Fitting an antibody to the charged and nonpolar surface of ThiS

This site on the sulfur carrier protein ThiS, from a Bacteroidales bacterium, poses a problem of mixed chemistry. Its strands, loop and helix place lysines and glutamates beside nonpolar side chains, so a binder must cover greasy patches without burying unpaired charges.

The target sequence is: MKIKVNNREKIMPENISITELVKLLNYSDTVGIALALEQEVVPKSDWDKTFLKDGANITIIQATCGG

The starting antibody Fv is: VH: QVQLVQSGAEVKKPGSSVKVSCKASGGSINDFLVSWVRQAPGQGLEWMGWIIPIISRTNYAQKFQGRVIITADESSNTAYMELNSLKSEDTAVYYCAKLDLGPSPDDDGVLTLYLDIWGQGTMVTVSS VL: DIVLTQTPLSLPVSLGDQASISCRSSQSLVDSDGDTFLHWYLQKPGQSPKLLIYKVSNRASGVPDRFSGSGSGTDFTLKISRVEAEDLGVYFCSQVTTSLRITFGAGTKLELK

In silico complex, binder last:
Amino acid sequence: MKIKVNNREKIMPENISITELVKLLNYSDTVGIALALEQEVVPKSDWDKTFLKDGANITIIQATCGG
Amino acid sequence: QVQLVQSGAEVKKPGSSVKVSCKASGGSINDFLVSWVRQAPGQGLEWMGWIIPIISRTNYAQKFQGRVIITADESSNTAYMELNSLKSEDTAVYYCAKLDLGPSPDDDGVLTLYLDIWGQGTMVTVSS
Amino acid sequence: DIVLTQTPLSLPVSLGDQASISCRSSQSLVDSDGDTFLHWYLQKPGQSPKLLIYKVSNRASGVPDRFSGSGSGTDFTLKISRVEAEDLGVYFCSQVTTSLRITFGAGTKLELK
Repeated sequence: MKIKVNNREKIMPENISITELVKLLNYSDTVGIALALEQEVVPKSDWDKTFLKDGANITIIQATCGG
Repeated sequence: QVQLVQSGAEVKKPGSSVKVSCKASGGSINDFLVSWVRQAPGQGLEWMGWIIPIISRTNYAQKFQGRVIITADESSNTAYMELNSLKSEDTAVYYCAKLDLGPSPDDDGVLTLYLDIWGQGTMVTVSS
Repeated sequence: DIVLTQTPLSLPVSLGDQASISCRSSQSLVDSDGDTFLHWYLQKPGQSPKLLIYKVSNRASGVPDRFSGSGSGTDFTLKISRVEAEDLGVYFCSQVTTSLRITFGAGTKLELK
């Protein structure tokens, strides 16, 4: 299926969860990630149970950990 | 660079099963999709299925659905393809091959979706 | 699944000839963003397949410029401007769908007359 991540198109397996998406995008070790699906923030506690459909629009914000 | 090394040739009887291994080196198996493709003697290439090891997702070609099981083991950096209920027409060379789902090495964030690294192949002969 | 039909299945040539191989798909391979995931592989005798051309017309690293790919929609062509001995083998077209399903053409054997 095709989705958008930060306005860039990506091809992903069908019906993946947000947790699976984050793993595929190599964010799995980053604590400072916030994620919005269709302009609504999805809490990390809901990532395992939120499944993506074709055409989903995802915005990922990664906070830079300053020294 | 990633390399894929497959297990050795096998001779099997009809009705049995075969499990072919595909060990990655030079990179983690969790970084890519592992596809399995076979080639009967003198014939073309036939896609069997794939696994995305980091999320344990699989997809199988319709022809092999119900007979093929593709798995991966992160600790050994190895993918496996098991084909059950073997028939003589399953005699083929079986390849594993890498497909990147992440950022393209050739384009800035653009997906290419080609099979870029192939194992050496494993001959499986099914005879009575 | 998408069927890819290659023609010819056997292409006898002399060294230095131009060669042309066709791949036709059962449906358009252009996705909603204009991407076409049609690729060409070369399998030399006794070897695994190797990527030759990706996304219709892009040469893989180390592939000489005598190889070119073209086409759109359902009709695709691989051309070799001057065949060399190292080019002999079987050429496969392949496609990947947006659902990550893969199919191959039957192959075209490039061989000496």

Every structure and binding effect described here is a computed prediction, with no measurement behind it. The prefixes H: and L: mark the antibody's heavy and light chains, and unprefixed residues belong to the target. Numbering is sequential along each chain.

At the start, heavy-chain CDR2 meets the target from Pro13 to Leu24, heavy-chain CDR3 lies along Arg8 to Ile11, and the light chain gathers around Lys2. Each step mutates the template, the best design so far, and mutations carry forward only when the variant replaces it.

Step 1 makes L:D31F and L:D35T, replacing aspartates that both form salt bridges with Lys2. For binding to the target, the pair is predicted to be harmful. L:Phe31 only grazes Lys2 and Ile11, and L:Thr35 has no lasting contact. Removing negative charge around the lysine is the likely cost.

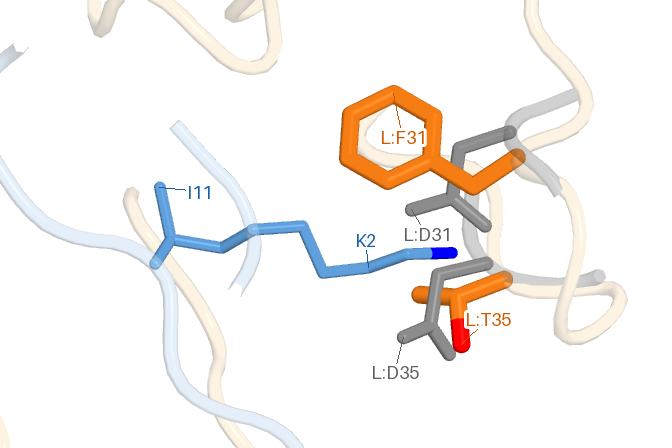
L:D31F and L:D35T near Lys2 and Ile11, with old side chains gray, new ones orange and target residues blue. Dashes in these pictures mark polar contacts in a single prediction; the text goes by what most predictions agree on, which may be fewer bonds.

Step 2 combines H:I55V, H:R57L and L:F37S. H:Ile55 rests against Glu20, Lys23 and Leu24, while L:Phe37 has no steady partner. H:Arg57 hydrogen-bonds to the backbone of Glu14 and Asn15, touches Ile16 and pairs with Glu20. This variant is predicted to bind more weakly than the template. H:Val55 keeps the helix contacts, but H:Leu57 reaches only Pro13, and L:Asp35 loses Lys2. Leucine cannot make arginine's polar bonds, which probably matters.

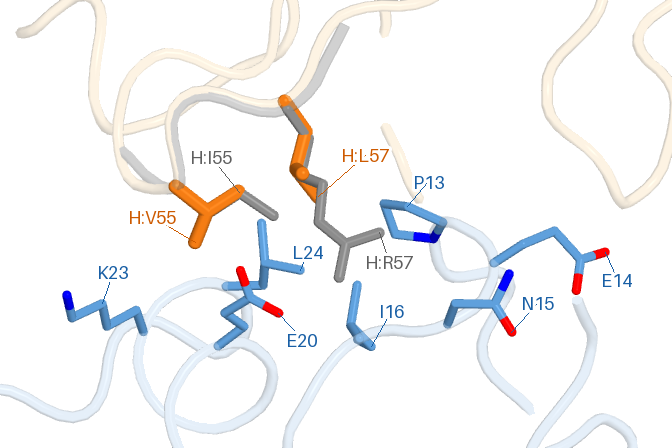
H:I55V and H:R57L beside Pro13 to Ile16, Glu20, Lys23 and Leu24.

Step 3 introduces L:T98K and L:S99V. L:Thr98 shares a backbone hydrogen bond with Met1 and touches Lys2, and L:Ser99 hydrogen-bonds to Glu14. The mutations are expected to leave the antibody far less able to bind. No reliable bound arrangement emerges, though valine lacks serine's hydroxyl and the added lysine might repel Lys2.

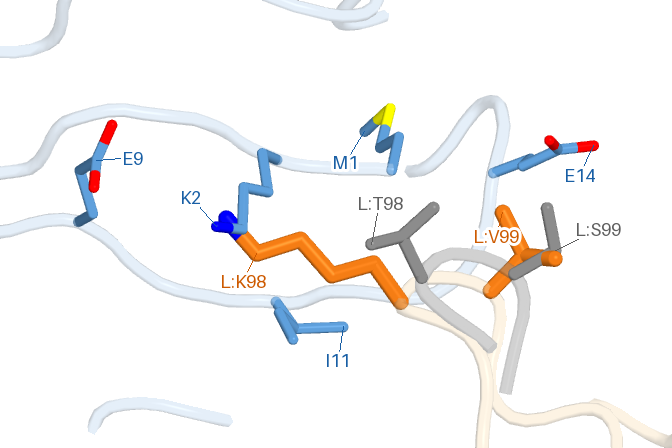
L:T98K and L:S99V overlaid on the template's pose near Met1, Lys2 and Glu14.

Step 4 makes H:L111R and L:L100I. Both leucines lie against Ile11, and H:Leu111 also meets Lys10. The computed effect on binding is beneficial, and the variant becomes the template. H:Arg111 forms a salt bridge with Glu9 while keeping Ile11, and L:Ile100 spans Ile11 and Pro13. Lys2 gains a hydrogen bond from L:Ser32 and loses its bridge to L:Asp35. Either the new charge pair or the broader packing could be responsible.

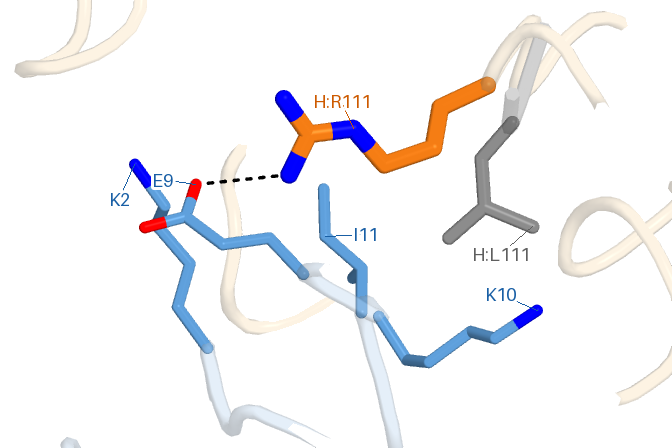
H:L111R with Lys2, Glu9, Lys10 and Ile11.

Step 5 combines H:I55Y, H:R57A, H:P105L and H:D108E. H:Ile55 and H:Arg57 hold the helix and loop, H:Pro105 now lies against Leu25 and Tyr27, and H:Asp108 only brushes Arg8. Modelled binding is far weaker than the template's, and the antibody cannot be placed with confidence. Losing the arginine's bonds and crowding the helix with tyrosine are plausible causes.

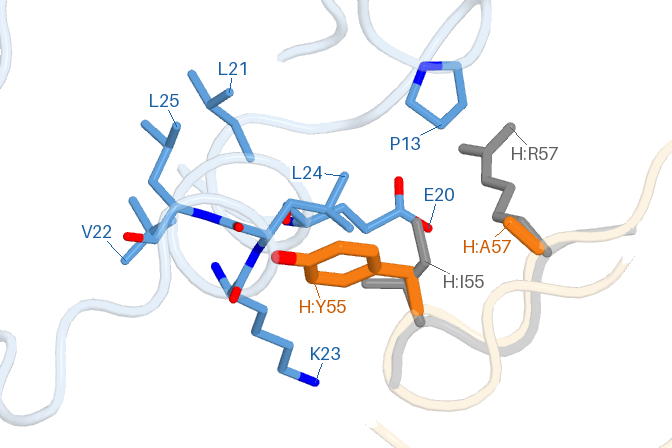
H:I55Y and H:R57A overlaid on the template's pose near Pro13 and Glu20 to Leu25.

Step 6 introduces H:P103H, H:D108Q, L:D31E and L:I100L. H:Pro103 has a backbone hydrogen bond with Lys10, H:Asp108 brushes Arg8, L:Asp31 pairs with Lys2, and L:Ile100 covers Ile11 and Pro13. The set is expected to leave the antibody better able to bind, and all four mutations enter the template. L:Glu31 and L:Leu100 keep their predecessors' partners, H:His103 grazes Lys10 and Leu25, and H:Gln108 has no steady contact. These contacts do not explain the gain.

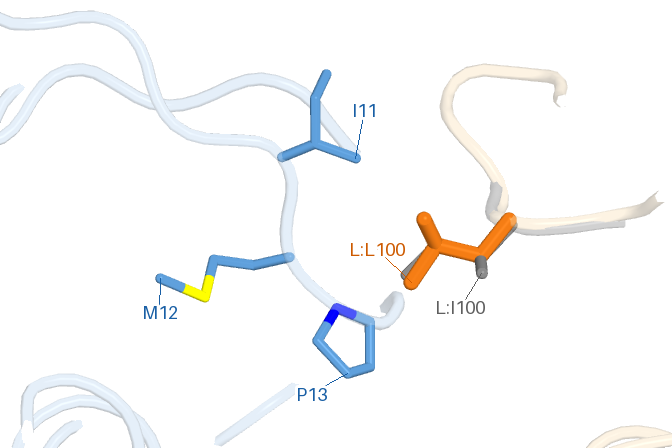
L:I100L with Ile11, Met12 and Pro13.

Step 7 makes H:I52W, H:L101V and L:T98N. H:Ile52 sits on Pro13, H:Leu101 skims Ile11 and Leu24, and L:Thr98 meets Met1, Lys2 and Ile11. For binding, the set is predicted to be very harmful. Without a dependable model of the complex, the cause is uncertain, although polar asparagine may pack less well than threonine.

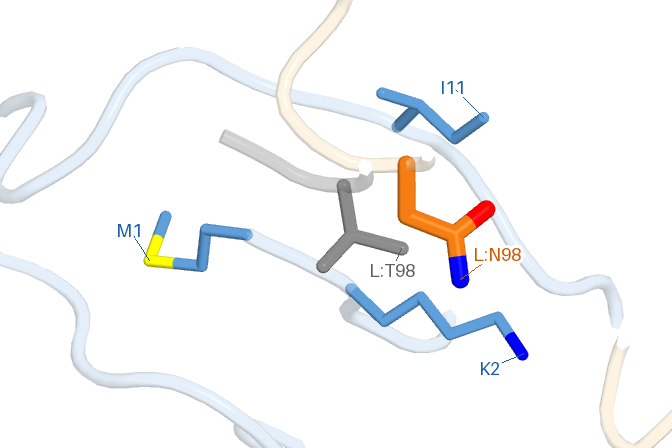
L:T98N with Met1, Lys2 and Ile11.

Step 8 combines H:H103P, H:R111L, H:L113F and L:T97S. H:His103 grazes Lys10 and Leu25, H:Arg111 bridges to Glu9 and lies along Lys10 and Ile11, H:Leu113 touches Ile11, and L:Thr97 has no regular partner. This variant is computed to bind more weakly than the template. H:Phe113 keeps Ile11, which H:Leu111 and L:Ser97 merely brush, and H:Pro103 makes no steady contact. The light chain gains backbone hydrogen bonds but loses those from L:Ser32 and L:Ser99, so the cost may be spread across the interface.

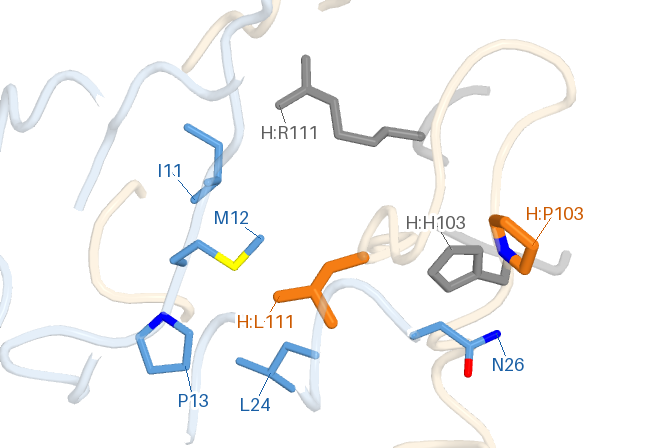
H:R111L and H:H103P near Ile11 to Pro13, Leu24 and Asn26, with the template overlaid on the variant's pose.

Step 9 introduces H:I55V, H:R57L and L:E31D. H:Ile55 covers the helix, H:Arg57 bonds to the loop backbone and Glu20, and L:Glu31 pairs with Lys2. The antibody is predicted to be far less able to bind. Valine again preserves the helix contacts, while H:Leu57 meets only Pro13 and L:Asp31 scarcely reaches Lys2. Weakening polar attachments on both chains probably explains the drop.

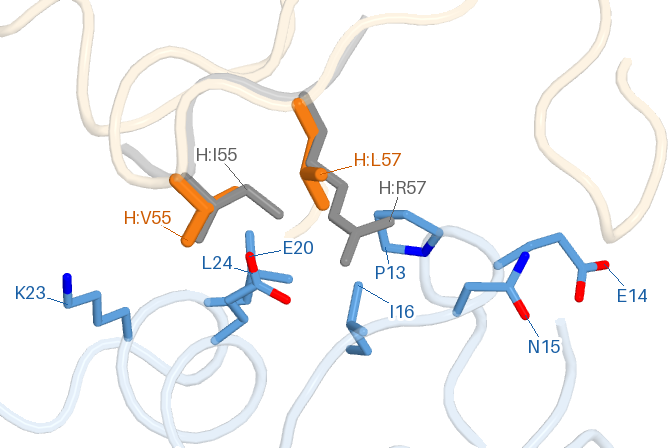
H:I55V and H:R57L with Pro13, Glu14, Asn15, Glu20 and Leu24.

Step 10 makes H:I55T, H:L101I and L:S32Y. H:Ile55 rests on Glu20, Lys23 and Leu24, H:Leu101 skims Ile11 and Leu24, and L:Ser32 hydrogen-bonds to Lys2. The modelled effect on binding is very harmful. H:Thr55 hydrogen-bonds to Glu20 but gives up Lys23 and Leu24, and L:Tyr32 only grazes Lys2. H:Ile101 settles against Leu24, while H:Arg57 loses Glu14 and Ile16. The new contacts apparently cannot repay those losses.

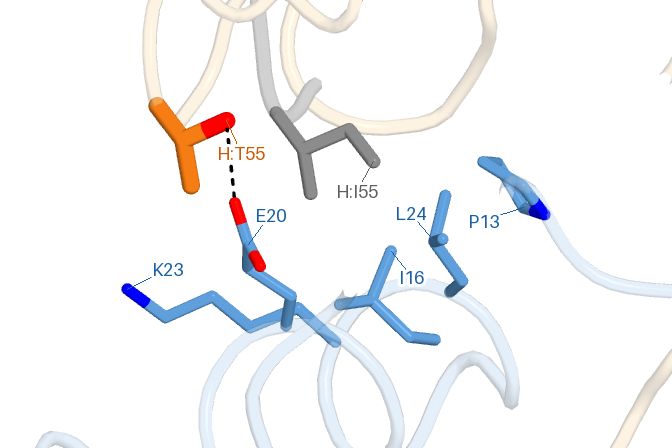
H:I55T with Pro13, Ile16, Glu20, Lys23 and Leu24.

Step 11 pairs H:I52K with H:L101Y, changing the isoleucine on Pro13 and the leucine that skims Ile11 and Leu24. This variant is expected to bind far more weakly than the template. Its placement is unresolved, but a charge against proline or a bulky ring between nonpolar residues could each fit poorly.

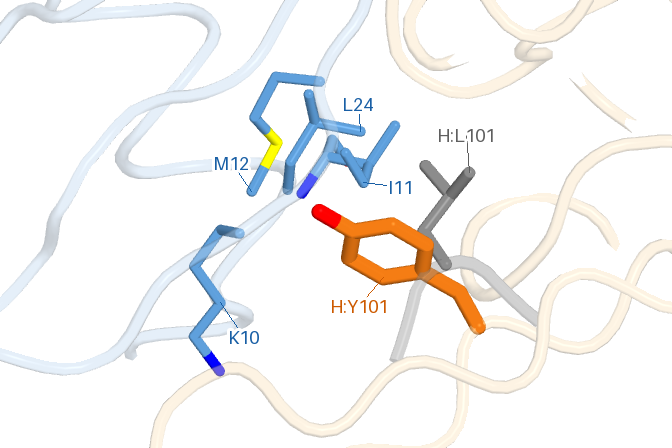
H:L101Y overlaid on the template's pose near Lys10, Ile11, Met12 and Leu24.

Step 12 combines H:I54W, H:L101V and H:L113R. H:Ile54 leans on Lys23, H:Leu101 lightly meets Ile11 and Leu24, and H:Leu113 covers Ile11. The mutations are predicted to leave the antibody much less able to bind. No trustworthy complex results. Arginine beside nonpolar Ile11 is one suspect, and tryptophan's bulk is another.

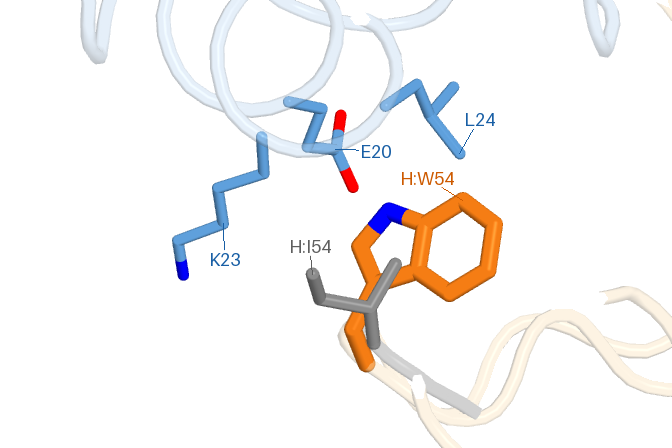
H:I54W overlaid on the template's pose near Glu20, Lys23 and Leu24.

Step 13 introduces H:R57I, H:R111L and L:D33I. The old residues form salt bridges with Glu20, Glu9 and Lys2 respectively, and L:Asp33 also sits near the like charge of Glu9. For binding, the set is computed to be harmful. H:Ile57 barely reaches Ile16 and Glu20, H:Leu111 touches Ile11, and L:Ile33 rests on Glu9. Any relief of repulsion seems outweighed by the lost polar bonds.

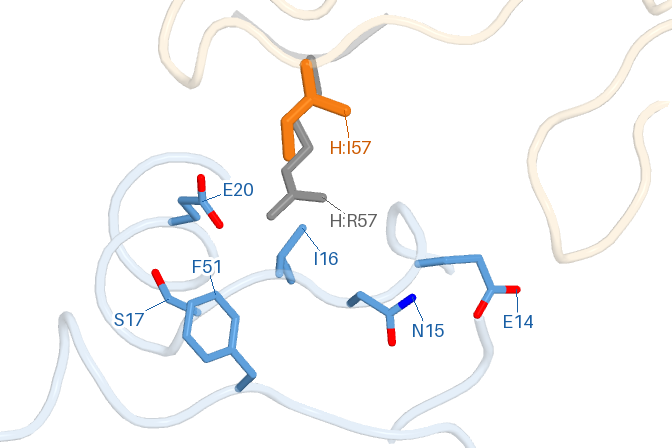
H:R57I with Glu14 to Ser17, Glu20 and Phe51.

Step 14 makes H:R57L, H:R111L, H:L113F and L:F37S. The arginines pair with Glu20 and Glu9, H:Leu113 covers Ile11, and L:Phe37 brushes it. Predicted binding is far weaker than the template's. H:Leu57 again meets only Pro13, H:Phe113 holds Ile11, H:Leu111 grazes it, and L:Ser37 has no lasting contact. The result fits a need for H:Arg57, though it does not isolate that residue.

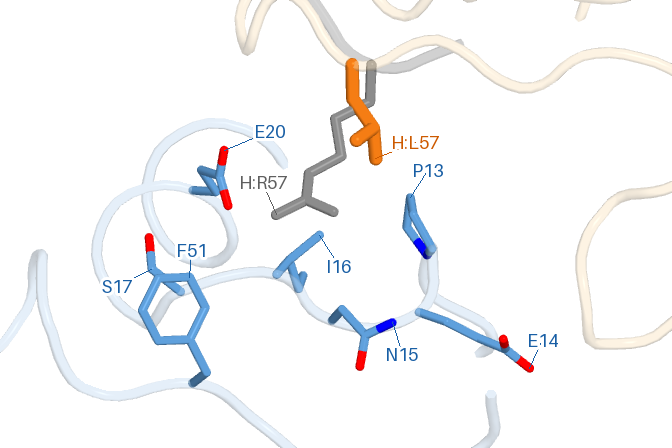
H:R57L with Pro13 to Ser17, Glu20 and Phe51.

Step 15 combines H:I52W, H:I54L, H:I55S and L:S99T. The isoleucines together cover Pro13, Glu20, Lys23 and Leu24, and L:Ser99 hydrogen-bonds to Glu14. The antibody is expected to be less able to bind. H:Trp52 moves onto the helix, leaving Pro13 to H:Leu33, while H:Leu54 keeps Lys23 and H:Ser55 retains only Glu20. L:Thr99 loses the hydrogen bond. Tryptophan may partly replace the packing that the small serine gives up.

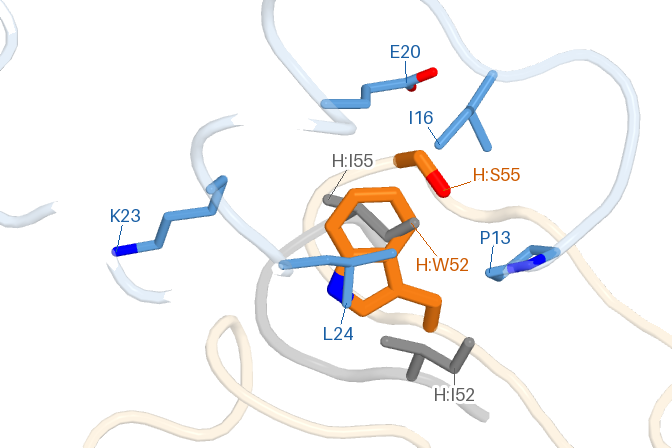
H:I55S and H:I52W with Pro13, Ile16, Glu20, Lys23 and Leu24.

Step 16 introduces H:I54L, L:T98I and L:L100N. H:Ile54 touches Lys23, L:Thr98 meets Met1, Lys2 and Ile11, and L:Leu100 covers Ile11 and Pro13. The predicted effect on binding is very harmful. H:Leu54 adds Leu24, and L:Ile98 keeps only Met1, backbone bond included. L:Asn100 has no steady contact, and L:Ser99 loses Glu14. Poorer coverage of the nonpolar patch is a likely cause.

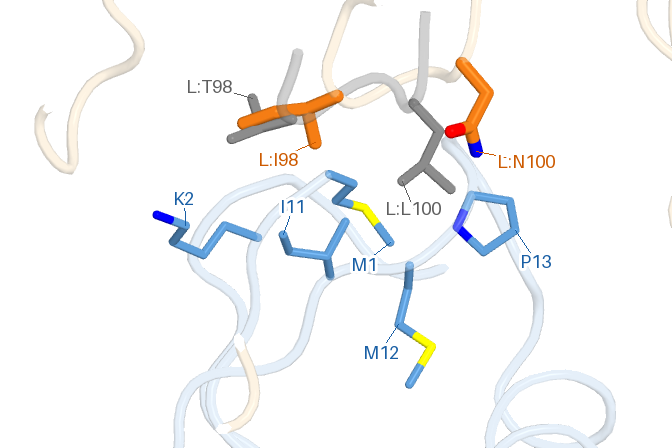
L:T98I and L:L100N with Met1, Lys2 and Ile11 to Pro13.

Step 17 makes H:G102M, H:R111G and L:D35N. H:Arg111 bridges to Glu9 and lies along Lys10 and Ile11, while H:Gly102 and L:Asp35 have no steady partners. This variant is predicted to bind more strongly than the template and replaces it. H:Met102 nestles against Met12 and Leu25, H:Val110 gains Glu9, and neither H:Gly111 nor L:Asn35 holds a contact. Methionine's flexible, nonpolar chain may more than repay the lost salt bridge, though the mutations' effects cannot be separated.

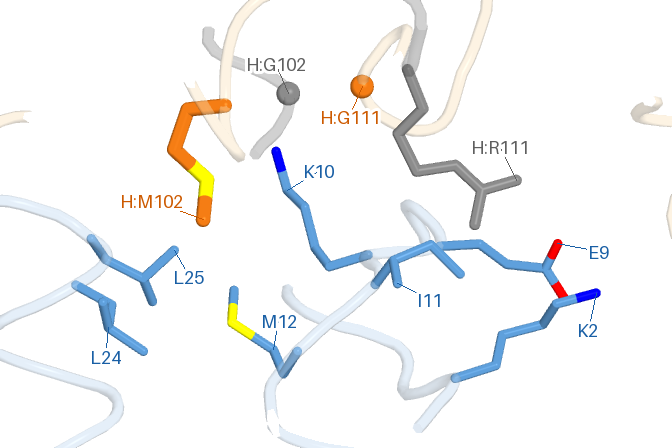
H:R111G and H:G102M with Glu9 to Met12, Leu24 and Leu25.

The step 17 design is the best overall and is predicted to bind far better than the start. It descends through steps 4 and 6, and its net mutations are H:G102M, H:P103H, H:D108Q, H:L111G, L:D31E and L:D35N.

Its sequence is: VH: QVQLVQSGAEVKKPGSSVKVSCKASGGSINDFLVSWVRQAPGQGLEWMGWIIPIISRTNYAQKFQGRVIITADESSNTAYMELNSLKSEDTAVYYCAKLDLMHSPDDQGVGTLYLDIWGQGTMVTVSS VL: DIVLTQTPLSLPVSLGDQASISCRSSQSLVESDGNTFLHWYLQKPGQSPKLLIYKVSNRASGVPDRFSGSGSGTDFTLKISRVEAEDLGVYFCSQVTTSLRITFGAGTKLELK

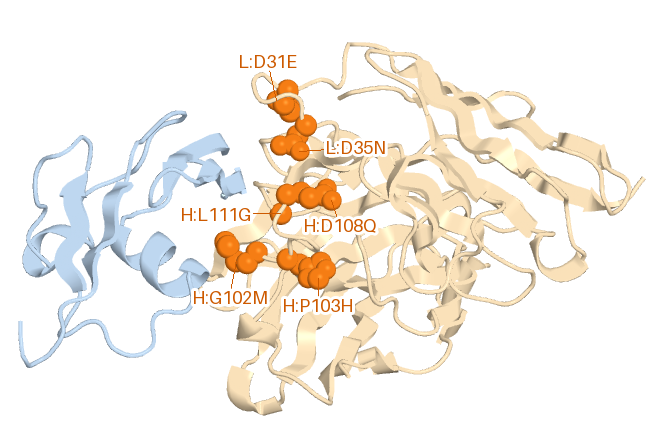
The whole final complex, with the target pale blue, the antibody pale orange and side chains that differ from the start as orange spheres.

Because every step changes several residues, the preferences at single positions are inferences. The predictions favor nonpolar cover for the target's greasy surfaces: H:Ile52 on Pro13, H:Ile54 and H:Ile55 on the helix, and H:Val110, H:Leu113 and L:Leu100 around Ile11. The best design extends that cover to Met12 and Leu25 with H:Met102.

Around this packing, the predictions favor arginine at H:57 for the loop backbone and Glu20, acidic side chains at L:31 and L:33 near Lys2, and the small hydroxyl-bearing residues L:Ser32, L:Thr98 and L:Ser99. H:Asp107 pairs with Arg8 in the final model, whereas the salt bridge to Glu9 appears dispensable. The predictions disfavor combinations that remove H:Arg57, replace L:Thr98, strip negative charge from Lys2's partners, crowd heavy-chain CDR2 with aromatic rings, or put polar side chains at H:52, H:55, H:113 or L:100.